# Nanobody swaps against an Atopobiaceae polyketide cyclase/dehydrase/lipid transport protein

Target sequence: MRVQRAVAASPERVFALIERSVAADMEQAGRKPGPAGIRRGTAYTKSMRTKLGASRSVKVRVEAFDAPHLYEASFTSADGVNRVRYEVESAGGGALVSYEESFEAPTRLGSLNGRIMQRLYAHRAKRRMNALLDVMEAQLAAE

Starting nanobody, numbered sequentially: QVQLVESGGGLVQPGRSLRLSCAASGYPYDYYLMAWYRQAPGKQRELVASIVLFFFILYADSVKGRFTISRDNGKNTVYLQMNSLKPEDTAVYYCNVYRGSYWGQGTQVTVSS

Modelled complex:
């Protein structure tokens, strides 16, 4: 699933916002970036709640970090793997932000319930992705 | 149907702290985006902080380093911890659950100087 947004901010400003968000997430998990900052191989673990209320360990790994153009991370739990990818390019006096998200669930696609749940995930994922870009764009406009 | 219940506002002196809560009901625990906005008298509503499930936390520059958004495990609740409050933080604070138009009723924060 992929969405795009042209924003009136430089690639450097967009990427700095992404970096600050990652740092804030790390800090909430009880970690700080090392002396070299956030980079490929940066990893931390955080606790999240599942829909059933159980605590779930989520391992975060930065898979790519090429400022100001590329950030990619994986989020691994017992429920599956989420992957996110931000691509930031110069465009029209600002930046074109491409955001991609994927999720690999343990549910098999061959079952009717599994196919229904994947369609619901895809629909919710697109809304979440556009809302994230809306929030990012609003933050950049306010800076 | 979505219900949002905001709480934790009040009157405080500059430099003090408040913790806002937003309890959301009527939908799954894995809500995509929870956000805090504020609106001071005569101003437009502005984003303060947001948290996207698993992925992304954003802050307005005016609150960065002072405010912390968090989500409580096992509750469909988002918090805003507001430290080192300033008079310019005086506003009605609203939570918003992603899907556009769902807003809480707001909670007043007043920082007197």

The structures and binding effects described here were predicted by models, so experiments might show otherwise.

## 1. R99W

Predicted affinity fell with R99W in CDR3, and the starting nanobody remained the working design. Neither could be placed reliably on the target, leaving no contacts to explain the loss.

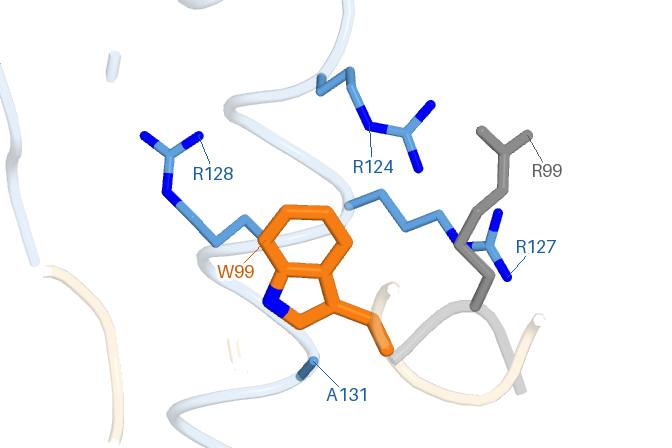
R99W near target R124, R127, R128 and A131, with the old side chain gray, the new one orange and target residues blue. These views use one predicted model apiece and draw its polar contacts as dashes; a bond that most other predictions lack is treated as absent in the text.

## 2. Y29L, D30S

The CDR1 swaps Y29L and D30S were predicted to diminish binding and were dropped. They removed an aromatic ring and a negative charge, but without a dependable pose the cause stayed unclear.

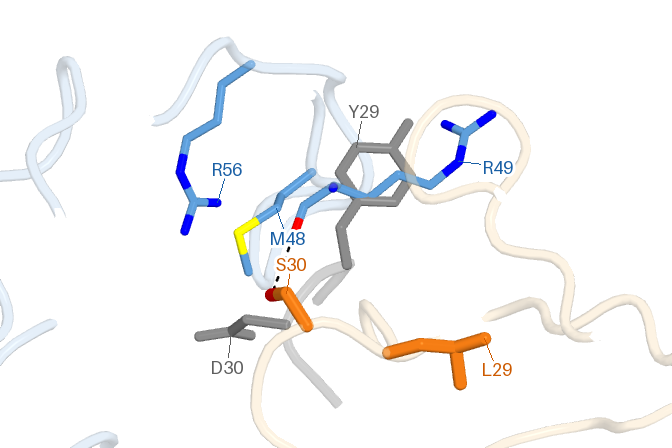
Y29L and D30S near target M48, R49 and R56, with the old binder overlaid on the new pose.

## 3. F55W

With F55W in CDR2, computed binding went up sharply, and this variant became the working design. The nanobody now adopted a well-defined pose, with W55 against target F75 and V84. The larger indole ring probably filled this hydrophobic patch on the target's strands better than phenylalanine had.

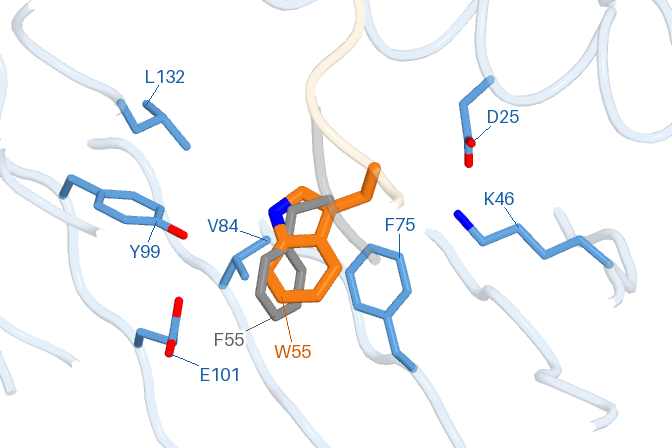
F55W among target F75, V84, Y99 and E101.

## 4. Y29Q, W55M, Y59T

Predicted affinity fell steeply with Y29Q, W55M and Y59T, so none was kept. The pose became uncertain again. Both tyrosines had only grazed the target, so replacing the ring against target F75 and V84 with a flexible methionine was the likeliest cause, though it was not tested alone.

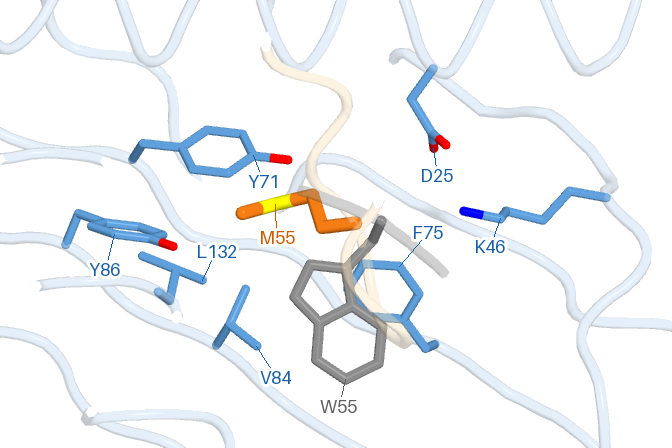
W55M among target Y71, F75, V84 and Y86.

## 5. F54E, W55Y, F56M

Computed binding went down with F54E, W55Y and F56M, and the working design stood. E54 preserved the contacts with target K46 and M48, while M56 traded target S21 for Y86. Y55 still met target F75, reached E101 and hydrogen-bonded to N82, but lost V84. The new contacts may not have compensated for the missing indole and phenyl rings.

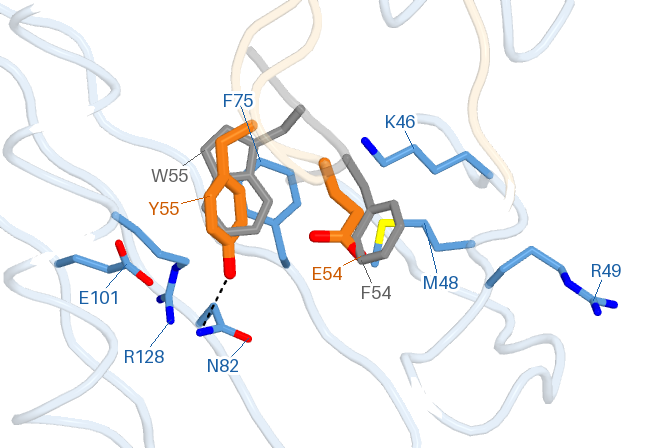
W55Y and F54E near target K46, M48, F75, N82 and E101.

## 6. P28E, F54V, W55E

Together, P28E, F54V and W55E were predicted to diminish binding greatly and were discarded. No reliable pose remained. Binder F54 had rested on target M48, and binder W55 on target F75 and V84. A charged glutamate would plausibly be costly to bury in the tryptophan's place.

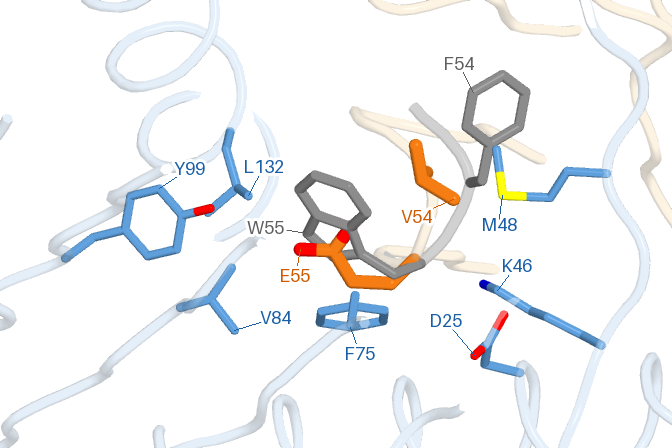
W55E and F54V near target K46, M48, F75 and V84.

## 7. Y98P

Y98P in CDR3 left predicted affinity about level and was not adopted. The tyrosine had lain against target R127 and hydrogen-bonded to it, whereas proline only brushed V135. New packing elsewhere, of binder W55 with target E101 and binder L58 with target V135, may have offset the loss.

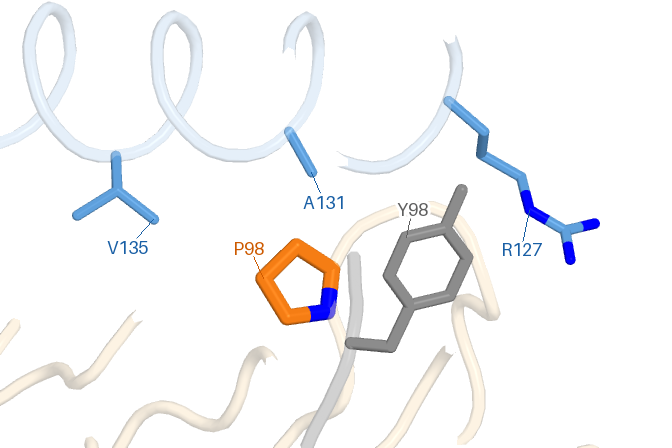
Y98P beside target R127, A131 and V135.

## 8. Y32S, L33K, Y98A

Computed binding hardly moved with Y32S, L33K and Y98A, so the working design stayed. S32 still touched target R128, K33 kept target V135 but lost A131, and A98 had no lasting partner. Binder Y59 gained a hydrogen bond to target Q28. Neither replaced tyrosine appeared essential.

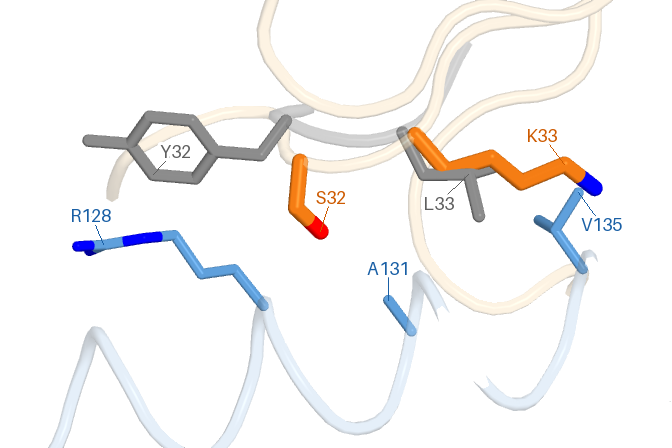
Y32S and L33K beside target R128, A131 and V135.

## 9. D30A, S50P, V52R, L53F

The variant with D30A, S50P, V52R and L53F showed a large fall in predicted affinity and was set aside. It had no dependable pose. D30A removed the charge that had paired with target R127, and V52R put a long, charged side chain where valine had met target L132. Either could have hurt, as could proline's restriction of the backbone.

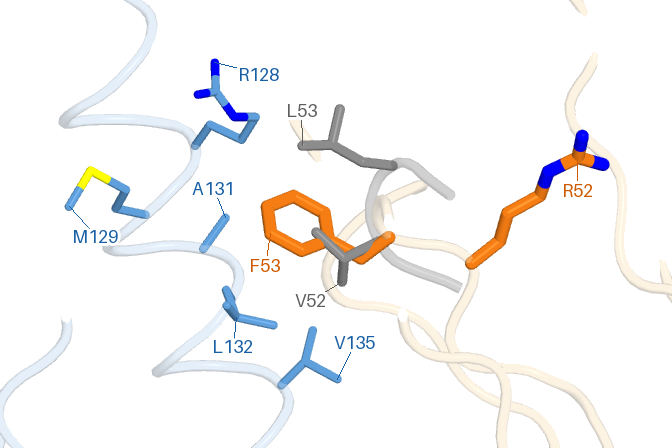
L53F and V52R near target R128, A131, L132 and V135.

## 10. Y29D, Y31S, L53G

Predicted affinity rose with Y29D, Y31S and L53G, and all three entered the working design. The new residues made only glancing contacts, with target K51, R124, R127 and R128. Binder W55, however, gained a hydrogen bond to target Y99 and packing against E101 and R128. Removing the leucine from target R128 may have let the tryptophan settle in, while aspartate probably suited the basic surroundings.

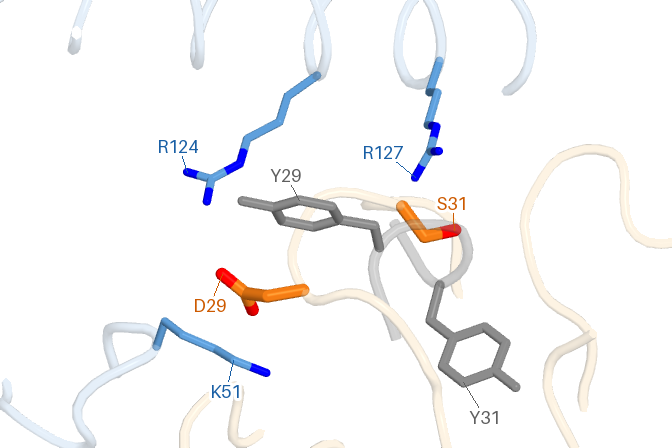
Y29D and Y31S near target K51, R124 and R127.

## 11. L58S, Y59I

L58S and Y59I in CDR2 were predicted to diminish binding and were not kept. Leucine had nestled against target L17, S21 and Q139, but serine offered only a hydrogen bond to Q139. I59 lost the contact with target A24, and binder D61 lost its salt bridge to target R20. This helical surface seemed to favor fuller nonpolar coverage.

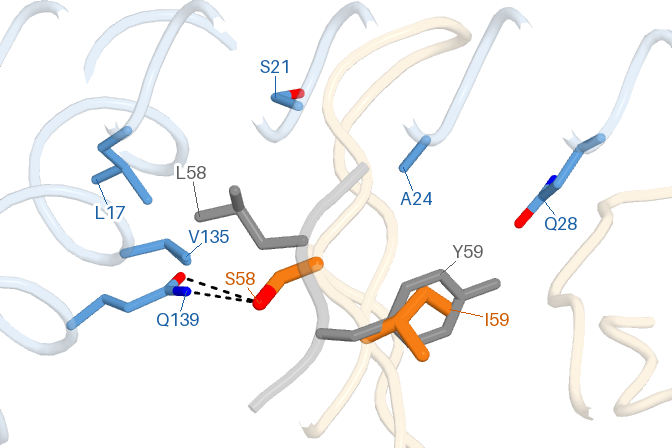
L58S and Y59I near target L17, S21, A24 and Q139.

## 12. D29F, S50D, F54I, I57V

Computed binding went far down with D29F, S50D, F54I and I57V, which were dropped. The binder could no longer be placed with confidence. Possible causes included losing an acid near target K51, adding one beside nonpolar V135, and shortening the side chain that had covered A24 and D25.

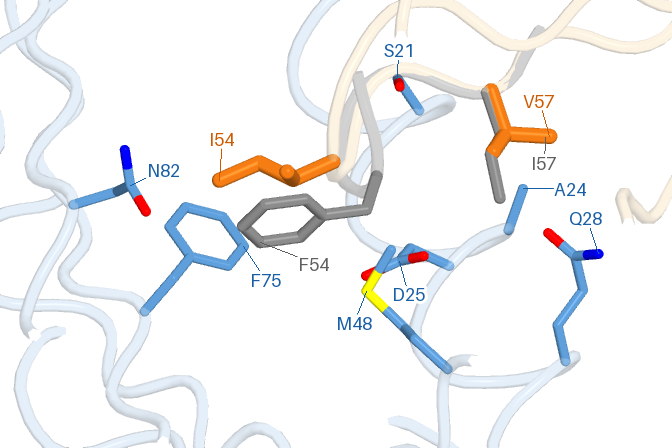
F54I and I57V near target S21, A24, D25, M48 and F75.

## 13. P28D, L33A

The CDR1 swaps P28D and L33A were predicted to boost binding and were carried forward. Proline had lacked a steady partner, but D28 formed a salt bridge with target K51. The smaller A33 only skimmed target A131 and V135, while binder R99 gained contact with A131. The salt bridge was a plausible source of the gain, although neither swap was isolated.

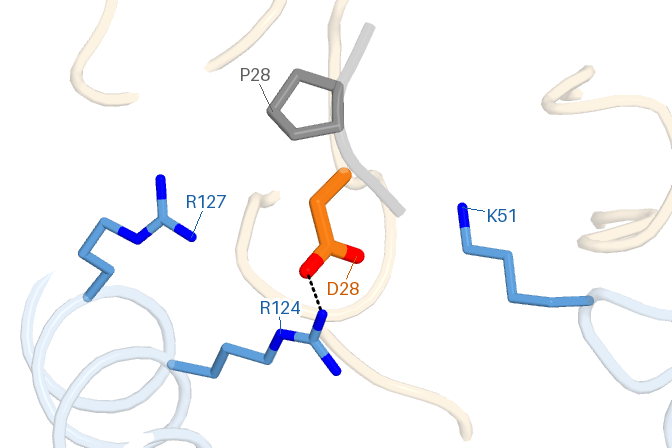
P28D near target K51, R124 and R127.

## 14. G53L, F54W, F56M, R99H

Predicted affinity fell sharply with G53L, F54W, F56M and R99H, leaving the working design unchanged. L53 regained packing against target R128, and W54 still covered target M48 and F75. However, M56 lost target M136, and H99 lost arginine's salt bridge to target D134. Those losses may have combined with crowding from the bulkier residues near binder W55.

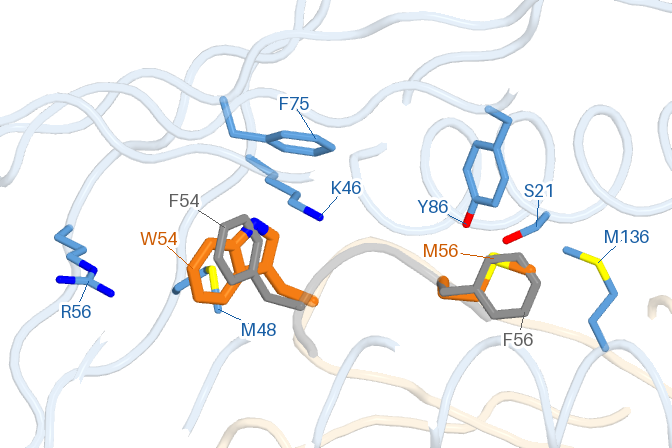
F54W and F56M near target S21, K46, M48, F75 and M136.

## 15. D28G, D29E, G53S

With D28G, D29E and G53S, computed binding went down, and the variant was discarded. Neither G28 nor E29 held on to the target, so the salt bridge to target K51 disappeared. New packing of binder S53 and Y32 against target R128 apparently did not make up for it.

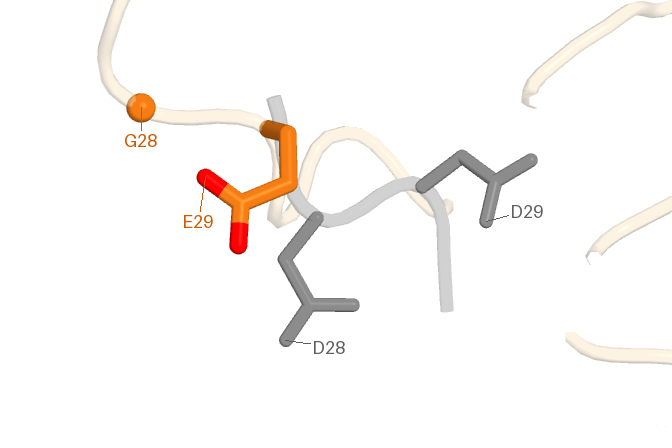
D28G and D29E, with the old binder overlaid on the new pose and no target residue near enough to draw.

## 16. Y32H, F54D, Y59F, Y98D

Predicted affinity rose with Y32H, F54D, Y59F and Y98D, giving a new working design. D54 gave up target F75 and N82 but retained M48 and the backbone hydrogen bond to K46. F59 stayed on target A24, while H32 and D98 made only light contacts.

Elsewhere, binder D30 gained a salt bridge to target R128, and binder V52 and I57 reached target A131 and D25, respectively. These gains may have outweighed the lost salt bridge between binder R99 and target D134, but no single swap could be credited.

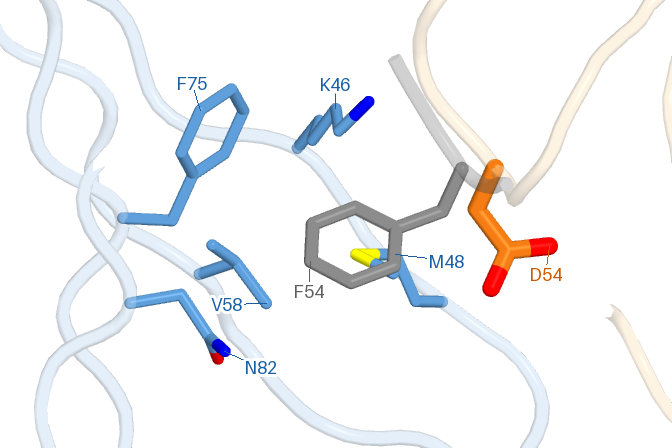
F54D among target K46, M48, F75 and N82.

## 17. D54I, F56S

D54I and F56S were predicted to diminish binding greatly and were rejected. I54 kept the aspartate's contacts and added target F75. S56 retained target L132 but lost S21 and M136, and binder V52 slipped off target A131 and V135. Losing the phenyl ring probably left a hydrophobic gap, although removing the negative charge may also have mattered.

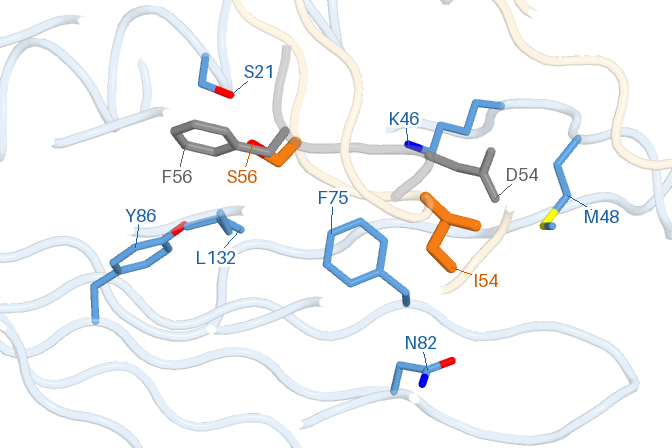
D54I and F56S near target S21, M48, F75, L132 and M136.

## What the predictions favored

Variant 16 was the best design, with predicted affinity far above the start and a confidently modelled interface. It carried P28D, Y29D, Y31S, Y32H, L33A, L53G, F54D, F55W, Y59F and Y98D.

Final nanobody: QVQLVESGGGLVQPGRSLRLSCAASGYDDDSHAMAWYRQAPGKQRELVASIVGDWFILFADSVKGRFTISRDNGKNTVYLQMNSLKPEDTAVYYCNVDRGSYWGQGTQVTVSS

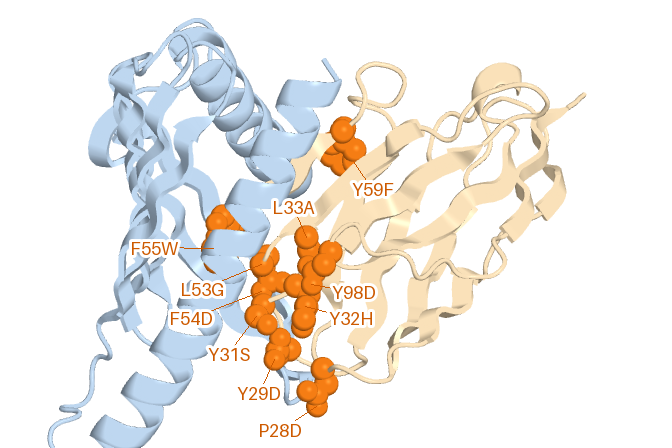
The final complex, with the target pale blue, the binder pale orange and side chains that differ from the start as orange spheres.

The predictions favored a hydrophobic CDR2 centered on W55, against target F75 and V84. F55W was the only swap to raise predicted affinity on its own. Beside it, binder F56 covered target L132 and M136, while binder V52, I57, L58 and F59 laid nonpolar side chains along the target's helices. Position 54 did not need a ring, since aspartate preserved its backbone hydrogen bond, and glycine appeared to suit position 53.

In CDR1, the models favored acids facing basic target residues: binder D28 with target K51, and binder D30 with target R124 and R128. Binder positions 32, 33 and 98 tolerated varied side chains.

The changes to avoid, inferred from combined swaps, were replacing W55 or F56, putting polar or charged residues at 52 or 58, and removing the acids at 28 or 30.